Scientist: The target is a carrier domain-containing protein from the Rhizobium/Agrobacterium group: MRPAEREVVFSKRALAATITGIDSDDGADDMIVGLSLGEAILFVAEEAGIGASNAHVSYGESRTLSYTDCLSVYRDFGLSLKADAKS

The starting nanobody, numbered sequentially along its chain, is: QVQLQESGGGLVQPGGSLRLSCAASGFTFKFLLASWVRQAPGEGREWVSSIMGHSGYTFYAKSVKGRFTIARDNVKNTLYLLMDSLKSDDTAVYYCAKAYDSGGRFRLSWGQGTQVTVSS

The predicted pose of the binder on its target:
Amino acid sequence: MRPAEREVVFSKRALAATITGIDSDDGADDMIVGLSLGEAILFVAEEAGIGASNAHVSYGESRTLSYTDCLSVYRDFGLSLKADAKS
Amino acid sequence: QVQLQESGGGLVQPGGSLRLSCAASGFTFKFLLASWVRQAPGEGREWVSSIMGHSGYTFYAKSVKGRFTIARDNVKNTLYLLMDSLKSDDTAVYYCAKAYDSGGRFRLSWGQGTQVTVSS
Repeated sequence: MRPAEREVVFSKRALAATITGIDSDDGADDMIVGLSLGEAILFVAEEAGIGASNAHVSYGESRTLSYTDCLSVYRDFGLSLKADAKS
Repeated sequence: QVQLQESGGGLVQPGGSLRLSCAASGFTFKFLLASWVRQAPGEGREWVSSIMGHSGYTFYAKSVKGRFTIARDNVKNTLYLLMDSLKSDDTAVYYCAKAYDSGGRFRLSWGQGTQVTVSS
């Protein structure tokens, strides 16, 4: 992910996001809703870690971040994402 | 496998309060994210609230912010939803869900649900 792309993602951090690619008890793909894009990135990078490597974060009309995309944005903007979550 | 059980639902008057609980039976895994989701008759599932497992950050749907509180008891390993100022629109089956790491996989487990009915 290029630096300019990471900045665009960060600028959209208040948009609603969905975490997908999750194994569920009934064997179907499931999703986590309710988080903003910034919160989803923070969750994937800090809370879930490598255990979330099968997950993707979807936002906007057709935008999707992989696990490694989330880590890239977190490396550049993690302190700002944490500050937003605390307020 | 984690089995989740909700409890604390029931019939309550508008303006009333309830506390929902979600407990794991059997072995308990550390959750990464826990959520409450509700479903009213004839409607899709609606996210209500979430809490991150490590940081404890909490998040709420606009429709419940200021009235509902998500909390956890680390000693009992139990998730709660404290509901105040209940309205008829809050009538639904409430489910808890926990996301956790099991064997290097990110997994989501759901409870069976508890009915909340708000009527005069």

All binding outcomes here are predicted from computed structures of the complex, and nothing is measured.

What does F59N, in the binder's CDR2, do?

Colleague: It is predicted to weaken binding. Phe59 rests against the target's Leu35 and Glu39, and with asparagine the binder has no reliable placement. A small polar amide probably cannot cover that surface as the ring does. The starting design remains the reference, the best design so far and the one each change is made on.

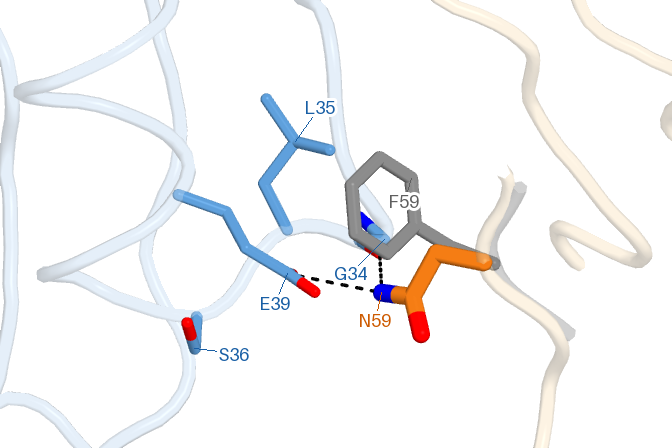
F59N is shown with the old side chain in gray, the new one in orange, and target residues Gly34, Leu35, Ser36 and Glu39 in blue. The close-ups each come from a single predicted structure, whose polar contacts are dashed; the discussion ignores those that don't recur across predictions.

Scientist: How about G53P, in the same loop?

Colleague: Predicted binding is much weaker. Gly53 only grazes the target's Glu47, so lost contact explains little, and the proline variant's position is uncertain. Proline adds bulk and restricts the backbone, which may distort the loop.

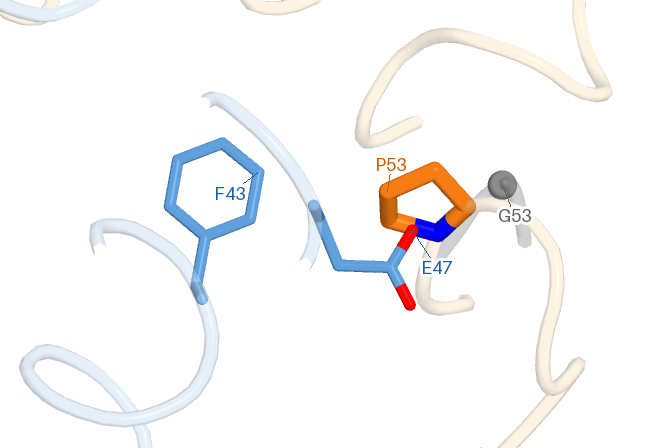
G53P is overlaid on the reference pose beside target Phe43 and Glu47.

Scientist: And Y57E, also in CDR2?

Colleague: That is predicted to weaken binding greatly. Tyr57 lies against Leu42, Ala85 and Lys86 of the target. Glutamate might seem a good partner for the lysine, but no dependable complex emerges. The patch seems to need a broad ring to pack against more than an opposite charge.

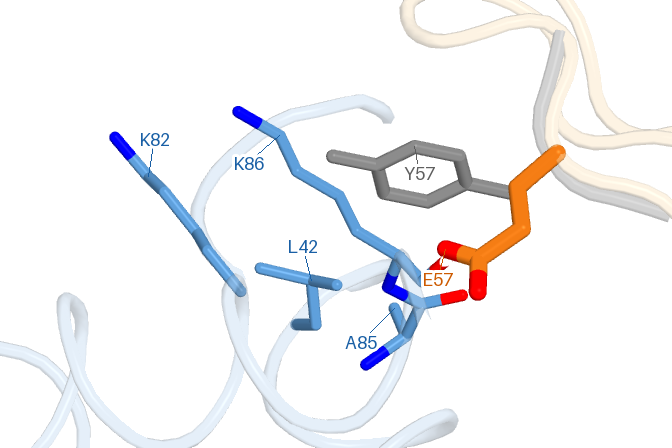
Y57E is laid onto the reference pose near target Leu42, Lys82, Ala85 and Lys86.

Scientist: What happens in CDR3 with L108S?

Colleague: Modeled binding weakens sharply. Leu108 makes backbone-to-backbone hydrogen bonds with the target's Asp23 and Asp25 and leans on Asp30. Serine could in principle keep those bonds, yet the variant cannot be placed with confidence. The hydrophobic side chain may be what holds this stretch of backbone in position.

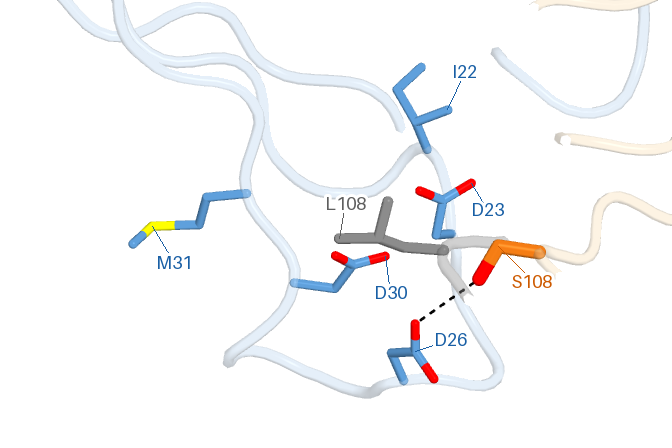
L108S appears with target Ile22, Asp23, Asp26, Asp30 and Met31.

Scientist: What about a longer, charged side chain there, L108K?

Colleague: It too is predicted to weaken binding greatly. Although target aspartates surround leucine's site, lysine yields no trustworthy arrangement. As with serine, the likely problem is a polar group where nonpolar packing is needed.

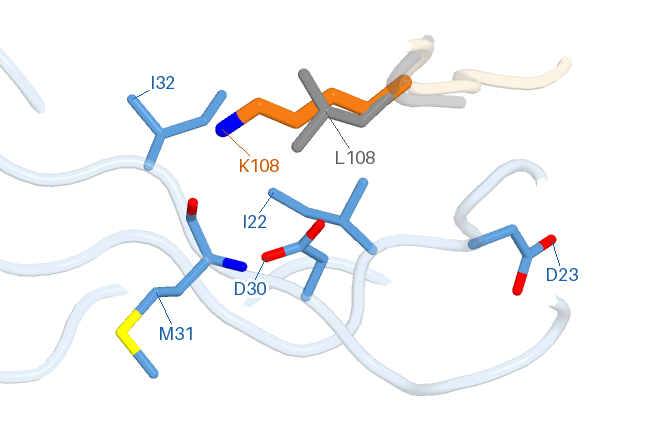
L108K is superimposed on the reference pose among target Ile22, Asp23, Asp30, Met31 and Ile32.

Scientist: How does L32V, in CDR1, fare?

Colleague: The prediction is much weaker binding. The binder's Leu32 touches Phe43 and Ala48 on a target helix, while the valine variant has no settled pose. Valine is also hydrophobic, but it is shorter and branches nearer the backbone, so it may not reach them.

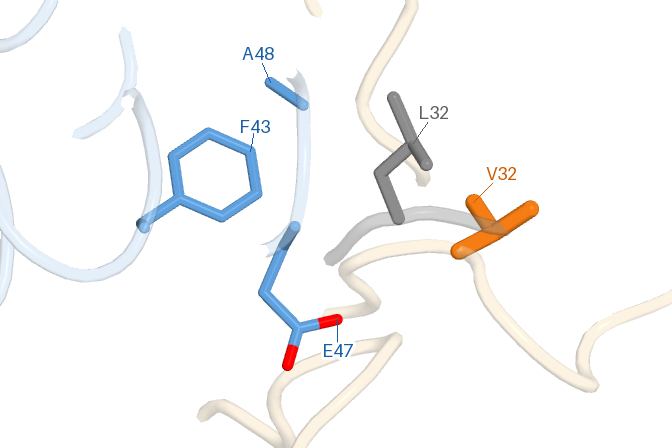
L32V is overlaid on the reference pose by target Phe43, Glu47 and Ala48.

Scientist: And its neighbor, with L33W?

Colleague: Binding is expected to weaken severely. Leu33 nestles against the target's Ile32 and Phe43. Tryptophan's contacts cannot be read reliably, but its double ring is plausibly too large for that space.

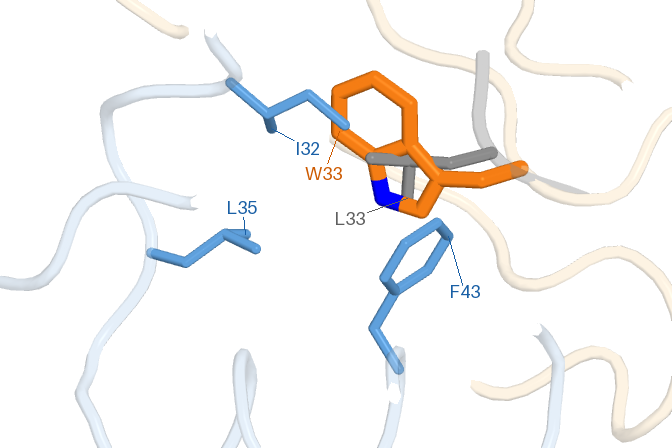
L33W is shown with target Ile32, Leu35 and Phe43.

Scientist: What does R105K do in CDR3?

Colleague: Predicted binding is essentially unchanged. Arg105 forms a salt bridge with the target's Asp23, whereas lysine hardly reaches it. That suggests the bridge contributes little, or that a positive charge nearby is enough. The reference keeps arginine.

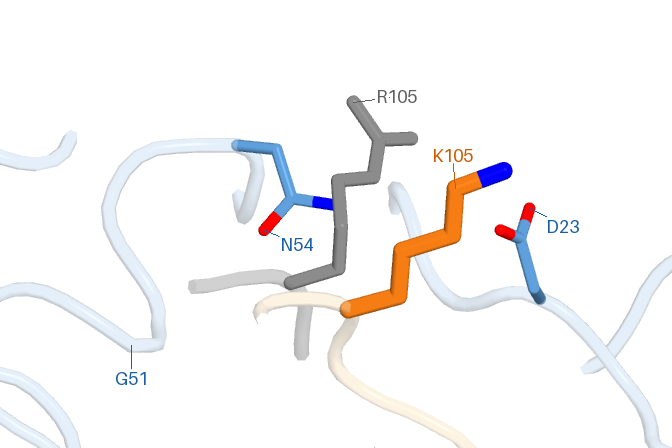
R105K is drawn with target Asp23, Gly51 and Asn54.

Scientist: Back in CDR1, what comes of L33G?

Colleague: This step is predicted to weaken binding greatly. Glycine removes the side chain that meets the target's Ile32 and Phe43, and the complex becomes uncertain. It probably leaves a hydrophobic gap and may loosen the loop too.

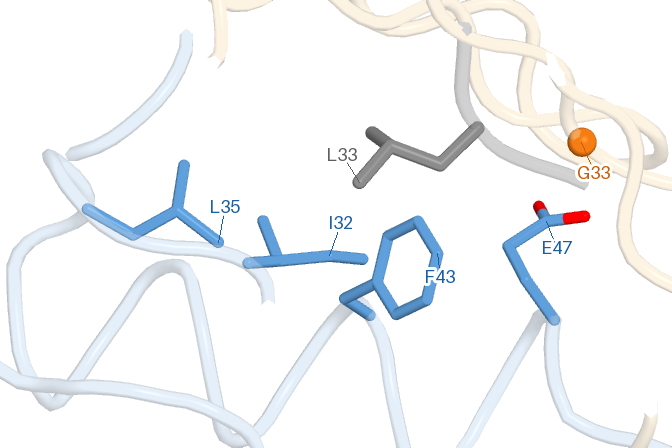
L33G appears beside target Ile32, Leu35, Phe43 and Glu47.

Scientist: What about L108I, in CDR3?

Colleague: That is predicted to strengthen binding, and it becomes the reference. Ile108 keeps both backbone hydrogen bonds to the target's Asp23 and Asp25, while its packing shifts from Asp30 toward Ile22 and Ser24. Isoleucine retains the nonpolar bulk that serine and lysine do not supply. Its branching also favors an extended backbone, which may suit pairing with the target's strand.

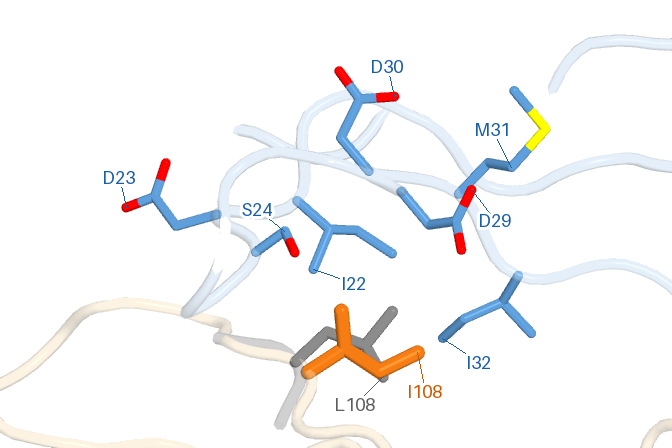
L108I is shown among target Ile22, Asp23, Ser24 and Asp29 through Ile32.

Scientist: With Ile108 in place, what does L33W do?

Colleague: Predicted binding is much weaker than for the new reference. Leucine's fit against target Ile32 and Phe43 again gives way to an unreliable pose, so the CDR3 change apparently makes no room for tryptophan.

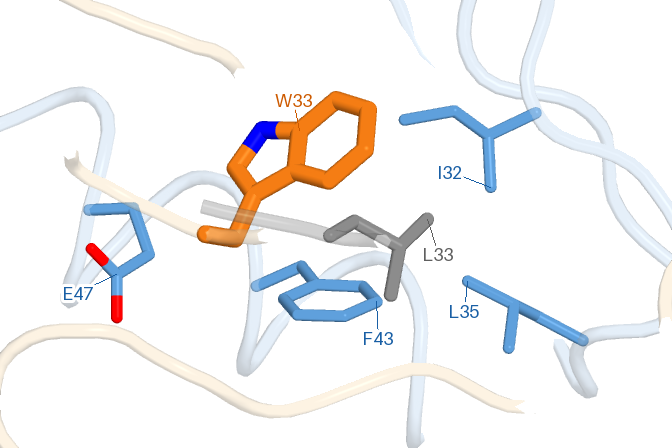
L33W is drawn with target Ile32, Leu35, Phe43 and Glu47.

Scientist: And S55H, in CDR2?

Colleague: A large weakening of binding is predicted. Ser55 hydrogen-bonds to the target's Glu47 through both its backbone and its hydroxyl, and the histidine variant has no convincing placement. Histidine can form hydrogen bonds too, but its ring probably cannot reproduce that compact geometry.

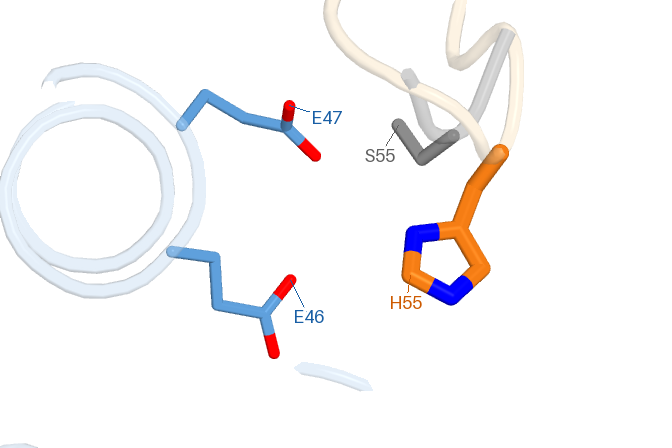
S55H appears next to target Glu46 and Glu47.

Scientist: How does F59S compare with the reference?

Colleague: It weakens modeled binding a great deal. The ring that covers target Leu35 and Glu39 is gone, and the binder's position is left in doubt. Serine, like asparagine, seems too small and polar to replace it.

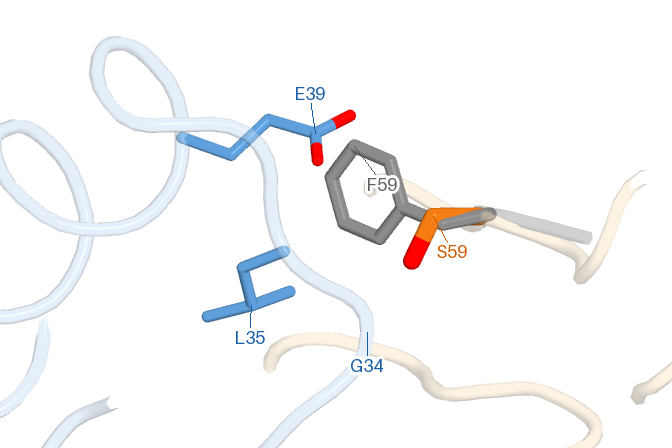
F59S is shown with target Gly34, Leu35 and Glu39.

Scientist: And arginine there, F59R?

Colleague: Binding is again expected to be far weaker. Arginine offers size and a possible salt bridge to the target's Glu39, but no reliable pose supports that pairing. All three replacements point to a need for phenylalanine's flat, nonpolar face against target Leu35.

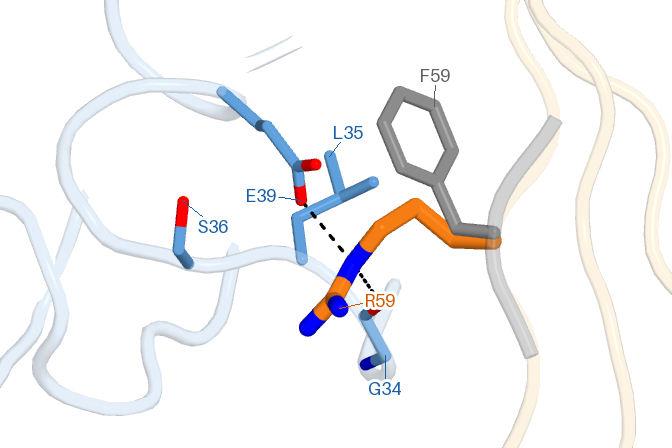
F59R is drawn beside target Gly34, Leu35, Ser36 and Glu39.

Scientist: What does H54K do, elsewhere in CDR2?

Colleague: It strengthens predicted binding and joins Ile108 in the reference. His54 rests on the target's Glu47 and hydrogen-bonds to it through the binder's backbone. Lys54 keeps both contacts and adds a side-chain hydrogen bond to Glu47's backbone. Its flexible reach probably allows the extra bond, and a positive charge suits an acidic neighbor, although no salt bridge appears.

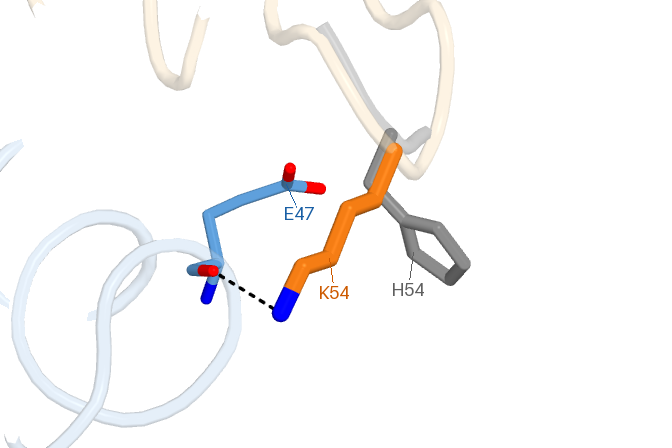
H54K is shown with target Glu47.

Scientist: What about I108A, in CDR3?

Colleague: That change is predicted to weaken binding sharply. In the reference, Ile108 contacts target Ile22, Ser24 and Asp30 and pairs its backbone with Asp23 and Asp25. With alanine the arrangement is no longer dependable. Being nonpolar seems insufficient here without the bulk to fill the site.

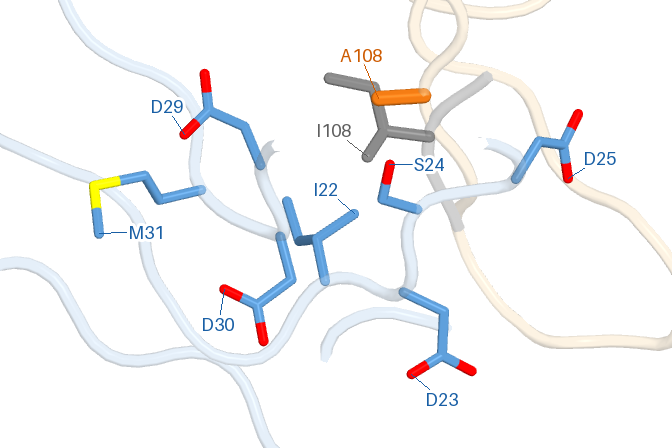
I108A appears among target Ile22 through Asp25 and Asp29 through Met31.

Scientist: And F106L, in the same loop?

Colleague: Binding is predicted to strengthen greatly, making this the new reference. Phe106 sits against target Ile22, Ile32, Phe43, Ala52 and Ala55, with a backbone bond to Asp23. Leu106 gives up Ile32 and Ala55 but keeps the rest, and its backbone gains hydrogen bonds to Asn54 and to the backbone of Gly51.

Its neighbors on the binder adjust as well. Arg107 now lies against target Asp23, hydrogen-bonds to the backbone of Ser24 and forms a salt bridge with Asp25, while Ile108 loses its backbone bond to Asp25. The smaller hydrophobic side chain may let the loop settle where it can make more polar contacts.

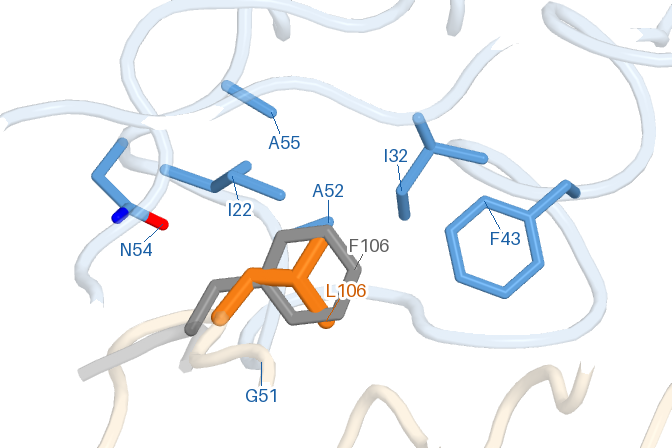
F106L is shown with target Ile22, Ile32, Phe43, Gly51, Ala52, Asn54 and Ala55.

Scientist: What happens next door with R107E?

Colleague: Predicted binding weakens greatly, so arginine stays. Glu107 still touches the target's Asp23, but it loses the bond to Ser24 and puts a negative charge near Asp25 in place of the salt bridge. The binder's Ile108 regains its backbone bond to Asp25, which apparently cannot offset the lost contacts and likely repulsion.

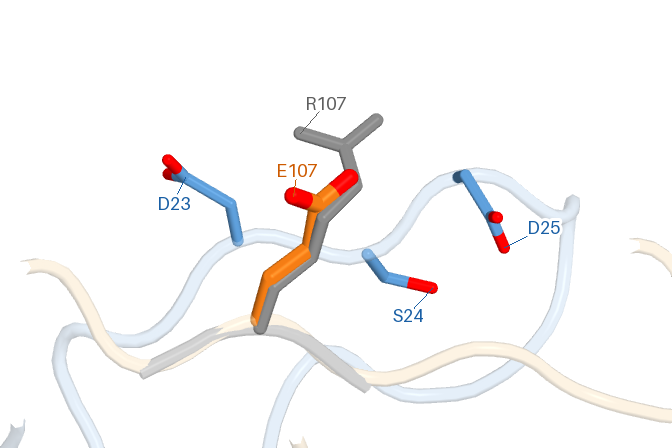
R107E is drawn with target Asp23, Ser24 and Asp25.

Scientist: Which design is best overall?

Colleague: The one carrying L108I, H54K and F106L. It is predicted to bind much more strongly than the start, and its interface is modeled with confidence. Its sequence is: QVQLQESGGGLVQPGGSLRLSCAASGFTFKFLLASWVRQAPGEGREWVSSIMGKSGYTFYAKSVKGRFTIARDNVKNTLYLLMDSLKSDDTAVYYCAKAYDSGGRLRISWGQGTQVTVSS

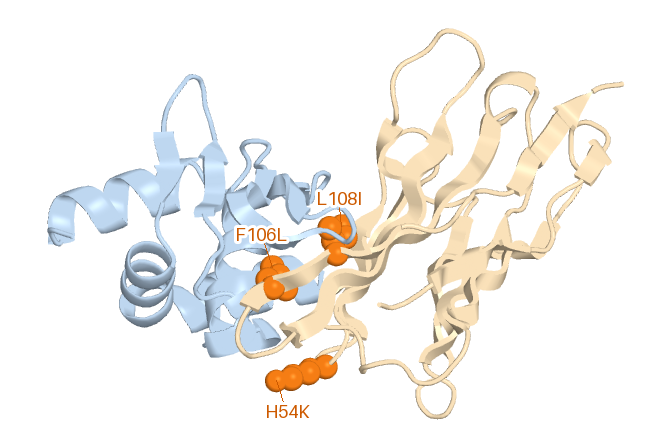
The whole final complex shows the target in pale blue and the binder in pale orange, with Lys54, Leu106 and Ile108 as orange spheres.

Scientist: So what does this target want from a binder?

Colleague: The predictions favor closely sized hydrophobic side chains around the target's Phe43 and Ile22: leucine at binder positions 32, 33 and 106, and isoleucine at 108. They also favor aromatic rings at binder positions 57 and 59, over target Leu42 and Leu35.

Hydrogen bonds and charges border that packing. The binder's Gly53, Lys54 and Ser55 hold target Glu47, with small residues on either side of a long, flexible donor. CDR3 pairs its backbone with target Asp23, and its Arg107 meets Asp25, while position 105 accepts arginine or lysine. The binder's Trp47, Met52, Ser109 and Trp110 also make contact, though no step tests them.

The predictions argue against shrinking binder positions 32, 33 or 108, adding a bulky ring at 33 or 55, and placing proline at 53 or a negative charge at 107. They also disfavor polar or charged replacements at 57, 59 and 108, even where the target offers an opposite charge nearby.